# Design review: a minibinder for a bacterial pyrophosphokinase

The starting design is a largely helical, 71-residue minibinder that has no reliably predicted way of sitting on its target, bacterial 2-amino-4-hydroxy-6-hydroxymethyldihydropteridine pyrophosphokinase. All structures and outcomes here come from computation, not experiment.

Target sequence: MTITYLSLGSNLGERAANLRAAISALPAANLNVRKVSPFYETEPVDYLDQPWFLNCAVEGETESLPIELLHSLREIETRLGSKKAFRKGPRILDIDILLFGDQSVNTPELQIPHPRMLARKFVLAPLAEIAPQAQHPSWPGNVRELLTRCNDPSTVRLVSEVA

Starting design: LYPGELNAEEGKELGKLWAEITKDPKYMKQLYKQLRNMYKSGEYEGEERDAVKEAYLAFKEEYEKRMKALQ

Folding the sequences together gives this model.
């Protein structure tokens, strides 16, 4: 059993319902959900006219290997109608693996820790809600410290309607 | 290999789907602008450009109907 952390995001359709459906599907992907963060609303990073994202973080336990978990998460995305059709395009649902225990993975298909998470407030803020002391050997500190030092200018705000 | 795997027909069906699931007029307007910019930007080529075009046009058709209905 390995502790893993996921980031979930949606900026198209019924965003909260998309996130809740994805979370409900995680046990079938051999992931025992331990904690779910509140939902956060996030200003788009690359373009002001995009709908705002809804994001959350999940702590789970799995017996799967990292690549097996990745494939199962991609199946959830597909089943829920998400298709990464266009770069910089709308997203019904994105699920990313942030951490997988203390492991480091660096293959074309999968990088763990997620290579861009340290610069993304929309990842760090929800993650700090459920795992402020989470860390990786390659990091200069834990999630709380990373969030404090994060220079991301994006607006990230807690949504009052918690699932 | 992706995102360049969509053809024009698949792009059209995505545009229709996005219009169907985007209920809030404010978000529909934001998505319209995003799709228009994607098509007009020149960032996409070949089959991918055709798919973006068809998604934009299919979404635009529904967007314009709804905006007229809202007056």
């Amino acid at each position: 059993m390995t502790i893993t952390y996921l980031s979930l995001g949606s900026n198209l359709g019924e965003r909260a319902a998309n996130l809740r459906a994805a979370i409900s599907a995680l046990p079938a992907a051999n992931l025992n959900v331990r904690k779910v963060s509140p939902f956060y609303e996030t200003e788009p990073v690359d373009y002001l006219d995009q709908p705002w994202f809804l994001n959350c973080a999940v702590e789970g336990e799995t017996e799967s290997l990292p690549i097996e978990l990745l494939h199962s998460l991609r199946e959830i995305e597909t089943r829920l109608g998400s298709k990464k059709a266009f770069r910089k395009g709308p997203r019904i649902l994105d699920i990313d693996i942030l951490l997988f225990g203390d492991q480091s993975v660096n293959t074309p298909e999968l990088q763990i820790p997620h290579p861009r998470m340290l610069a993304r407030k929309f990842v760090l803020a929800p993650l700090a809600e459920i795992a402020p002391q989470a860390q990786h050997p390659s990091w200069p500190g834990n999630v709380r410290e990373l969030l404090t030092r994060c220079n991301d200018p994006s607006t990230v705000r807690l949504v009052s309607e918690v699932a | 290999l992706y995102p360049g795997e969509l053809n024009a027909e698949e792009g059209k069906e995505l545009g229709k789907l996005w219009a169907e699931i985007t209920k809030d007029p404010k978000y529909m307007k934001q998505l319209y602008k995003q799709l228009r910019n994607m098509y007009k930007s020149g960032e996409y080529e070949g089959e991918e450009r055709d798919a973006v075009k068809e998604a934009y046009l299919a979404f635009k058709e529904e967007y314009e109907k709804r905006m007229k209905a809202l007056q």

Each variant is built from, and compared with, the baseline, meaning the best design so far. Mutations are always in the binder.

## The N-terminal loop and helix 2

The first variant has serine in place of Pro3, in the N-terminal loop, and lysine in place of Asn37, in helix 2. In silico, its affinity is on par with the baseline. Neither new residue holds a lasting contact with the target, and neither is kept.

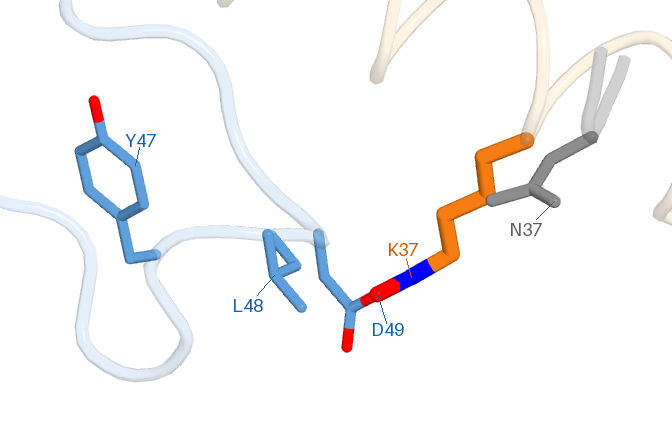
Lysine (orange) in place of Asn37 (gray), with the target's Tyr47, Leu48 and Asp49 in blue. The close-ups each come from a single predicted structure, whose polar contacts are dashed; only those that persist from model to model count as bonds in the text.

Consider tryptophan in place of Tyr27, in helix 2. Predicted affinity is neither raised nor lowered. The larger ring leaves the binder's placement unresolved, and the baseline stands.

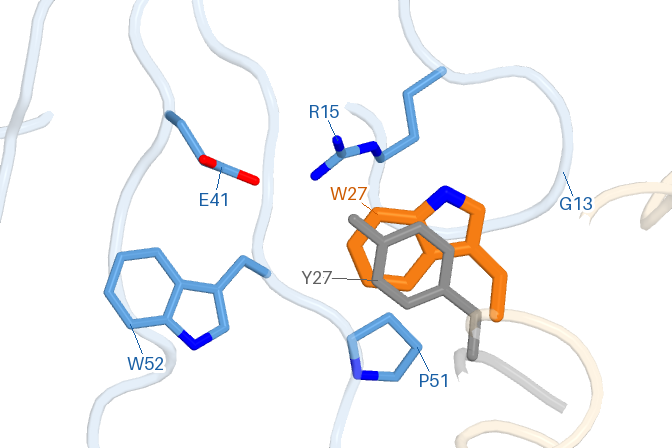
Tryptophan in place of Tyr27, with the target's Arg15, Pro51 and Trp52.

For threonine in place of Gln34, also in helix 2, computed affinity is higher. The binder now has a defined pose, in which Thr34 hydrogen-bonds to the backbone of the target's Asp49 and rests against Gln50 and Pro90. A short hydroxyl-bearing side chain plausibly lets the helix approach both target loops. This becomes the baseline.

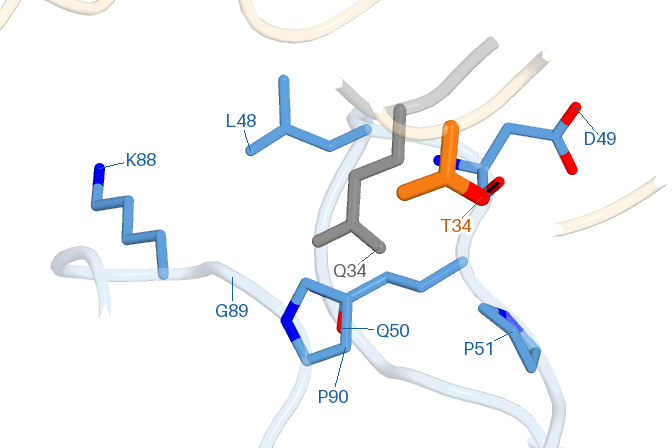
Threonine in place of Gln34, with the target's Asp49, Gln50 and Pro90.

With histidine in place of Thr34, modelled affinity falls. The pose becomes uncertain again, suggesting that histidine, like glutamine, is too large for the spot threonine occupies. Thr34 stays.

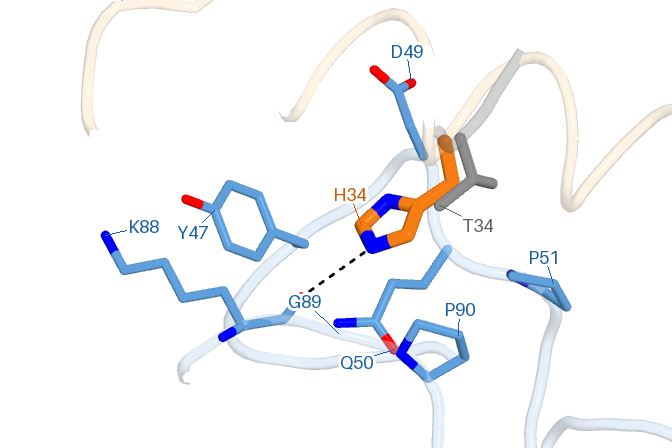
Histidine in place of Thr34, with the target's Asp49, Gln50 and Pro90.

Aspartate in place of Tyr2 gives a computed affinity level with the baseline. The tyrosine has no consistent partner, and the aspartate only grazes the target's Lys83 despite their opposite charges. It is not adopted.

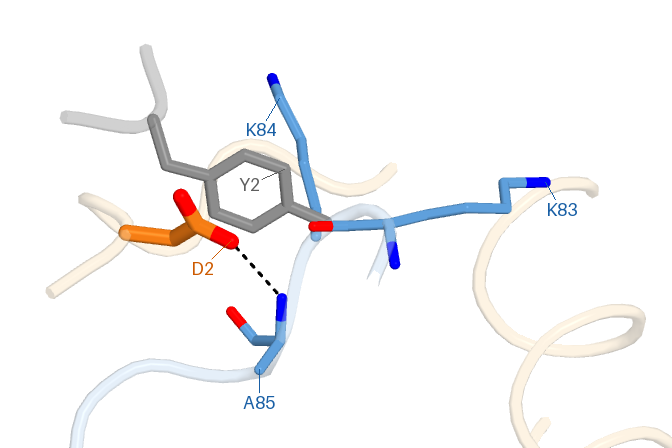
Aspartate in place of Tyr2, with the old binder overlaid on the new pose and the target's Lys83, Lys84 and Ala85 drawn.

Take glutamine in place of Tyr2. Expected affinity moves neither up nor down. Neither side chain engages the target steadily. The binder's Asn37 and Met38 pick up contacts with the target's Leu48, to no evident benefit, so Tyr2 remains.

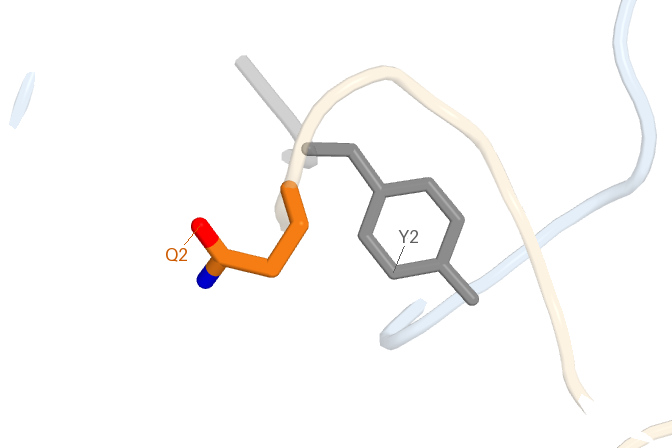
Glutamine in place of Tyr2, with the old binder overlaid on the new pose.

For glutamine in place of Leu6, further along the loop, predicted affinity is the same. Both residues lie against the target's Lys84 and Phe86, and glutamine adds a hydrogen bond to the Lys84 backbone, which may only repay the cost of taking an amide out of water. New contacts from the binder's Glu43 and Tyr44 to the target's Tyr47 bring no net gain either. Leu6 is retained.

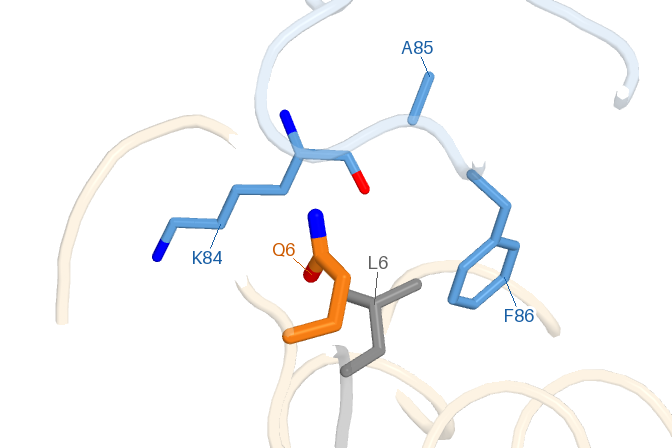
Glutamine in place of Leu6, with the target's Lys84, Ala85 and Phe86.

## Around the target's Tyr47 and Pro90

With arginine in place of Asn37 and aspartate in place of Glu43, in the loop after helix 2, modelled affinity rises. Where Asn37 only brushes the target's Asp49, Arg37 forms a salt bridge with it and leans on Tyr47. Asp43 keeps glutamate's salt bridge to the target's Lys88 and its main-chain hydrogen bond to Arg87, gives up the Arg87 salt bridge, and hydrogen-bonds to Tyr47. Better charge pairing and a fuller enclosure of Tyr47 could explain the gain, though neither mutation can be credited alone. Both are carried forward.

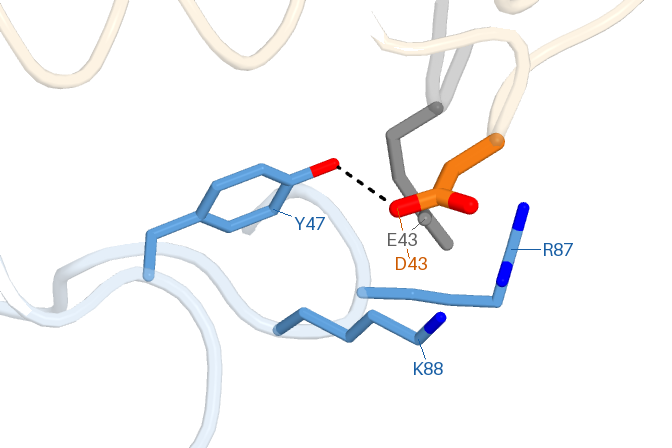
Aspartate in place of Glu43, with the target's Tyr47, Arg87 and Lys88.

Lysine in place of Arg37 matches the baseline's affinity in silico. It reproduces both the salt bridge to the target's Asp49 and the contact with Tyr47, so in this pose either long, positive side chain seems to serve. Arg37 stays.

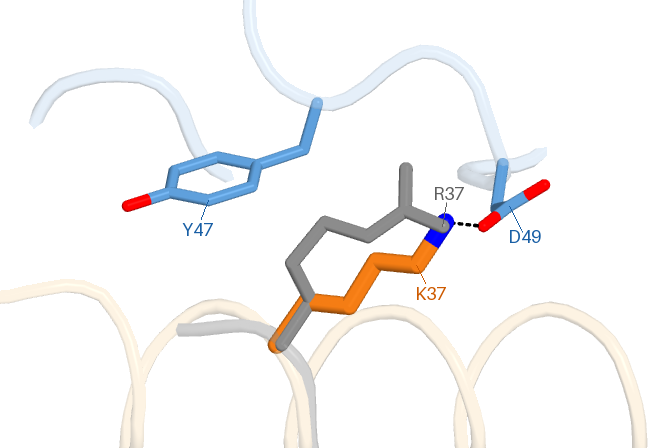
Lysine in place of Arg37, with the target's Tyr47 and Asp49.

Consider tyrosine in place of Trp18, in helix 1. Predicted affinity is raised. Both rings sit against the target's Leu12 and Pro90, but tyrosine also hydrogen-bonds to the Pro90 backbone, probably adding a polar anchor to a nonpolar contact. Meanwhile the binder's Glu48 reaches the target's Phe86, and the binder's Ile21 leaves the target's Leu12 and Gly13. Tyr18 joins the baseline.

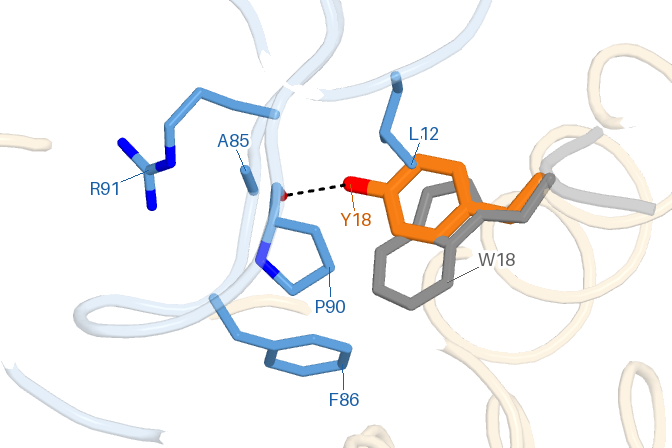
Tyrosine in place of Trp18, with the target's Leu12, Phe86 and Pro90.

For aspartate in place of Ser41, in helix 2, computed affinity is lower. Serine nestles against the target's Tyr47 and hydrogen-bonds to it, whereas aspartate finds no stable partner. The binder's Asp43 also loses its bond to Tyr47, and Tyr18 its packing against the target's Pro90. A second carboxylate so near Asp43 may disturb this arrangement. Ser41 is retained.

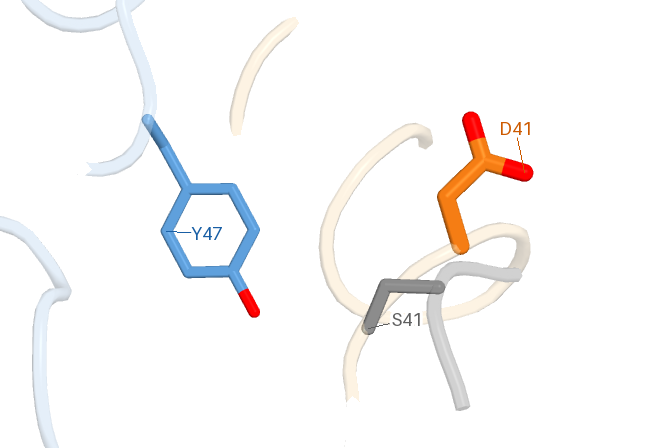
Aspartate in place of Ser41, with the target's Tyr47.

## The target's Lys84 and Pro51, and the binder's loops

With glutamate in place of Tyr2 and aspartate in place of Glu10, in helix 1, expected affinity stays where it is. Asp10 preserves the salt bridge to the target's Lys84 and lies against it, while Glu2 drops the contact that Tyr2 by now makes with that lysine. The binder's Tyr18 loses its hydrogen bond, but new packing by Pro3, Leu14 and Ile21 may compensate. Neither mutation is kept.

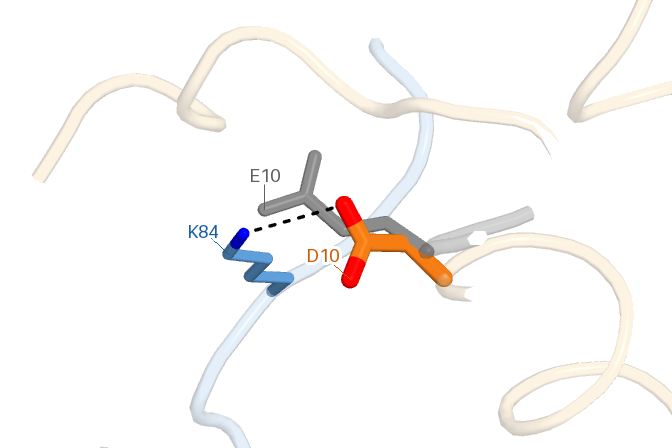
Aspartate in place of Glu10, with the target's Lys84.

The variant with glutamate in place of Tyr27 and methionine in place of Gln30, both in helix 2, improves on the baseline's affinity in silico. Both old residues touch the target's Pro51, and of the new pair only Met30 does. Its flexible, nonpolar chain may suit the proline ring, but the two mutations are not tested separately. The binder's Tyr18 and Ile21 also gain contacts with the target's Ile92 and Leu12, respectively, while some others lapse. Both mutations enter the baseline.

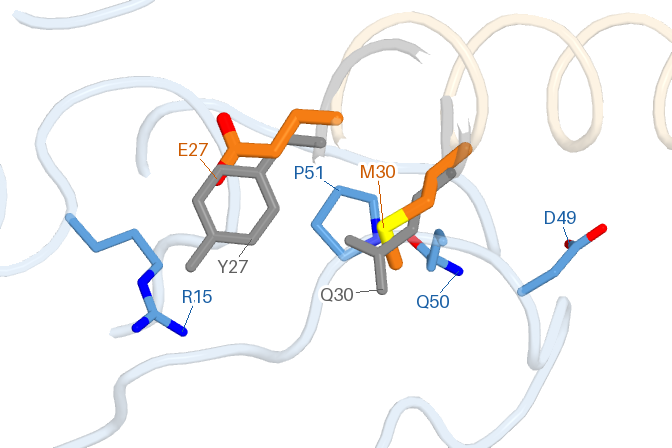
Methionine in place of Gln30 and glutamate in place of Tyr27, with the target's Arg15, Gln50 and Pro51.

Take valine in place of Glu45, in the loop before helix 3. Modelled affinity goes up. Neither residue has a steady hold on the target, so local contacts do not explain this. Elsewhere, a backbone-to-backbone hydrogen bond appears between the binder's Tyr2 and the target's Lys83. Val45 is carried forward.

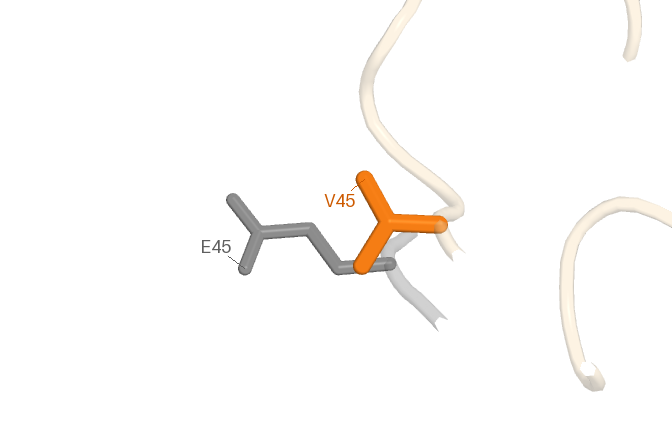
Valine in place of Glu45, with no target residue near enough to draw.

For serine in place of Pro3, this time alone, predicted affinity is lower. Proline rests on the target's Arg74, whereas serine only skims Lys84, and the binder's Tyr2 loses both its hydrogen bond and its packing with the target's Lys83. Proline's rigidity may hold the N-terminus in position, which would matter little in the first variant, whose parent has no settled pose. Pro3 stays.

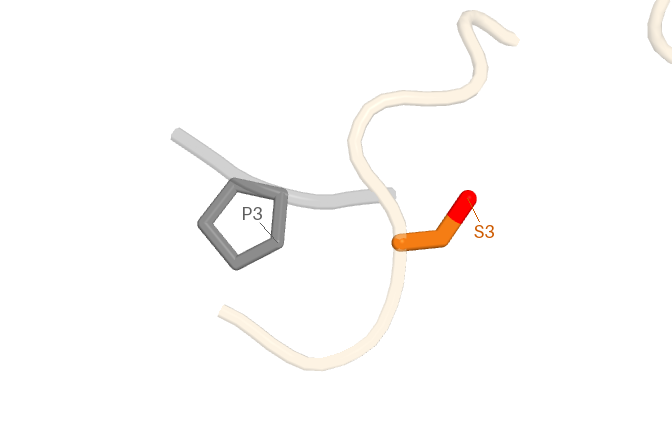
Serine in place of Pro3, with the old binder overlaid on the new pose.

With isoleucine in place of Met30, computed affinity falls. Isoleucine keeps the contact with the target's Pro51 and adds Gln50, yet the binder's Leu1 and Tyr2 lose their main-chain hydrogen bonds to the target's Glu77 and Lys83. The branched side chain may shift the binder enough to loosen its N-terminus. Met30 is retained.

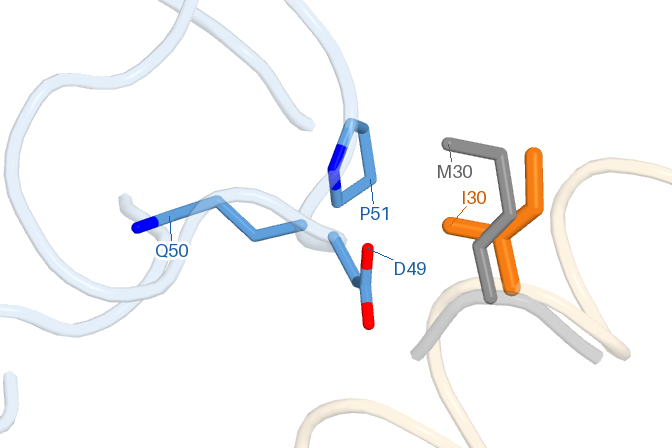
Isoleucine in place of Met30, with the target's Asp49, Gln50 and Pro51.

## The whole interface

The best design carries Tyr18, Glu27, Met30, Thr34, Arg37, Asp43 and Val45. Its interface is modelled with confidence, and it is predicted to bind far better than the starting design.

Final design: LYPGELNAEEGKELGKLYAEITKDPKEMKMLYKTLRRMYKSGDYVGEERDAVKEAYLAFKEEYEKRMKALQ

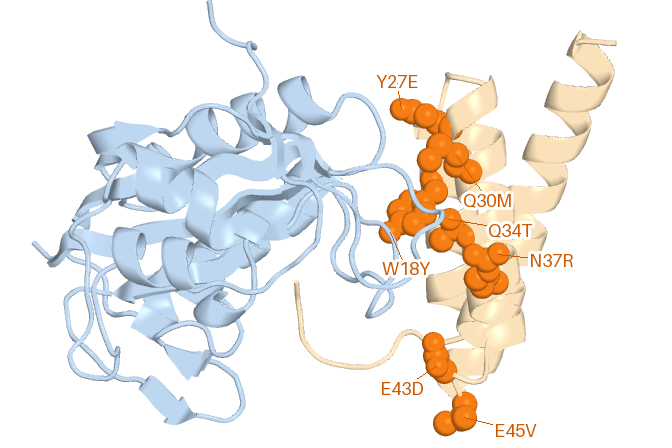
The final complex, with the target in pale blue, the binder in pale orange and the mutated side chains as orange spheres.

The predictions favor a binder that spans two target loops, Tyr47 to Pro51 and Lys83 to Ile92. Nonpolar side chains supply much of the contact: the binder's Leu6, Leu14, Met38, Ala51, Val52 and Ala55 surround the target's Phe86, while its Leu17, Ile21 and Leu31 together cover the target's Leu12, Pro90 and Ile92.

They also favor hydroxyls that reach the target's backbone, from a tyrosine at binder position 18 to Pro90 and from a compact threonine at 34, which ends up bonded to Gln50. Around the target's Tyr47, they favor a small serine at 41, with aspartate at 43 and arginine or lysine at 37. The target's Lys84, Lys88 and Arg87 are met by acidic residues at binder positions 10, 43 and 48. Methionine at 30, alongside Glu27, and proline at 3 are preferred, as is valine at 45 for reasons that remain unclear.

The predictions argue against glutamine or histidine at 34, aspartate at 41, isoleucine at 30 and, once the pose is settled, serine at 3. Polar replacements at 2 and 6 offer no expected gain, even when they add contacts.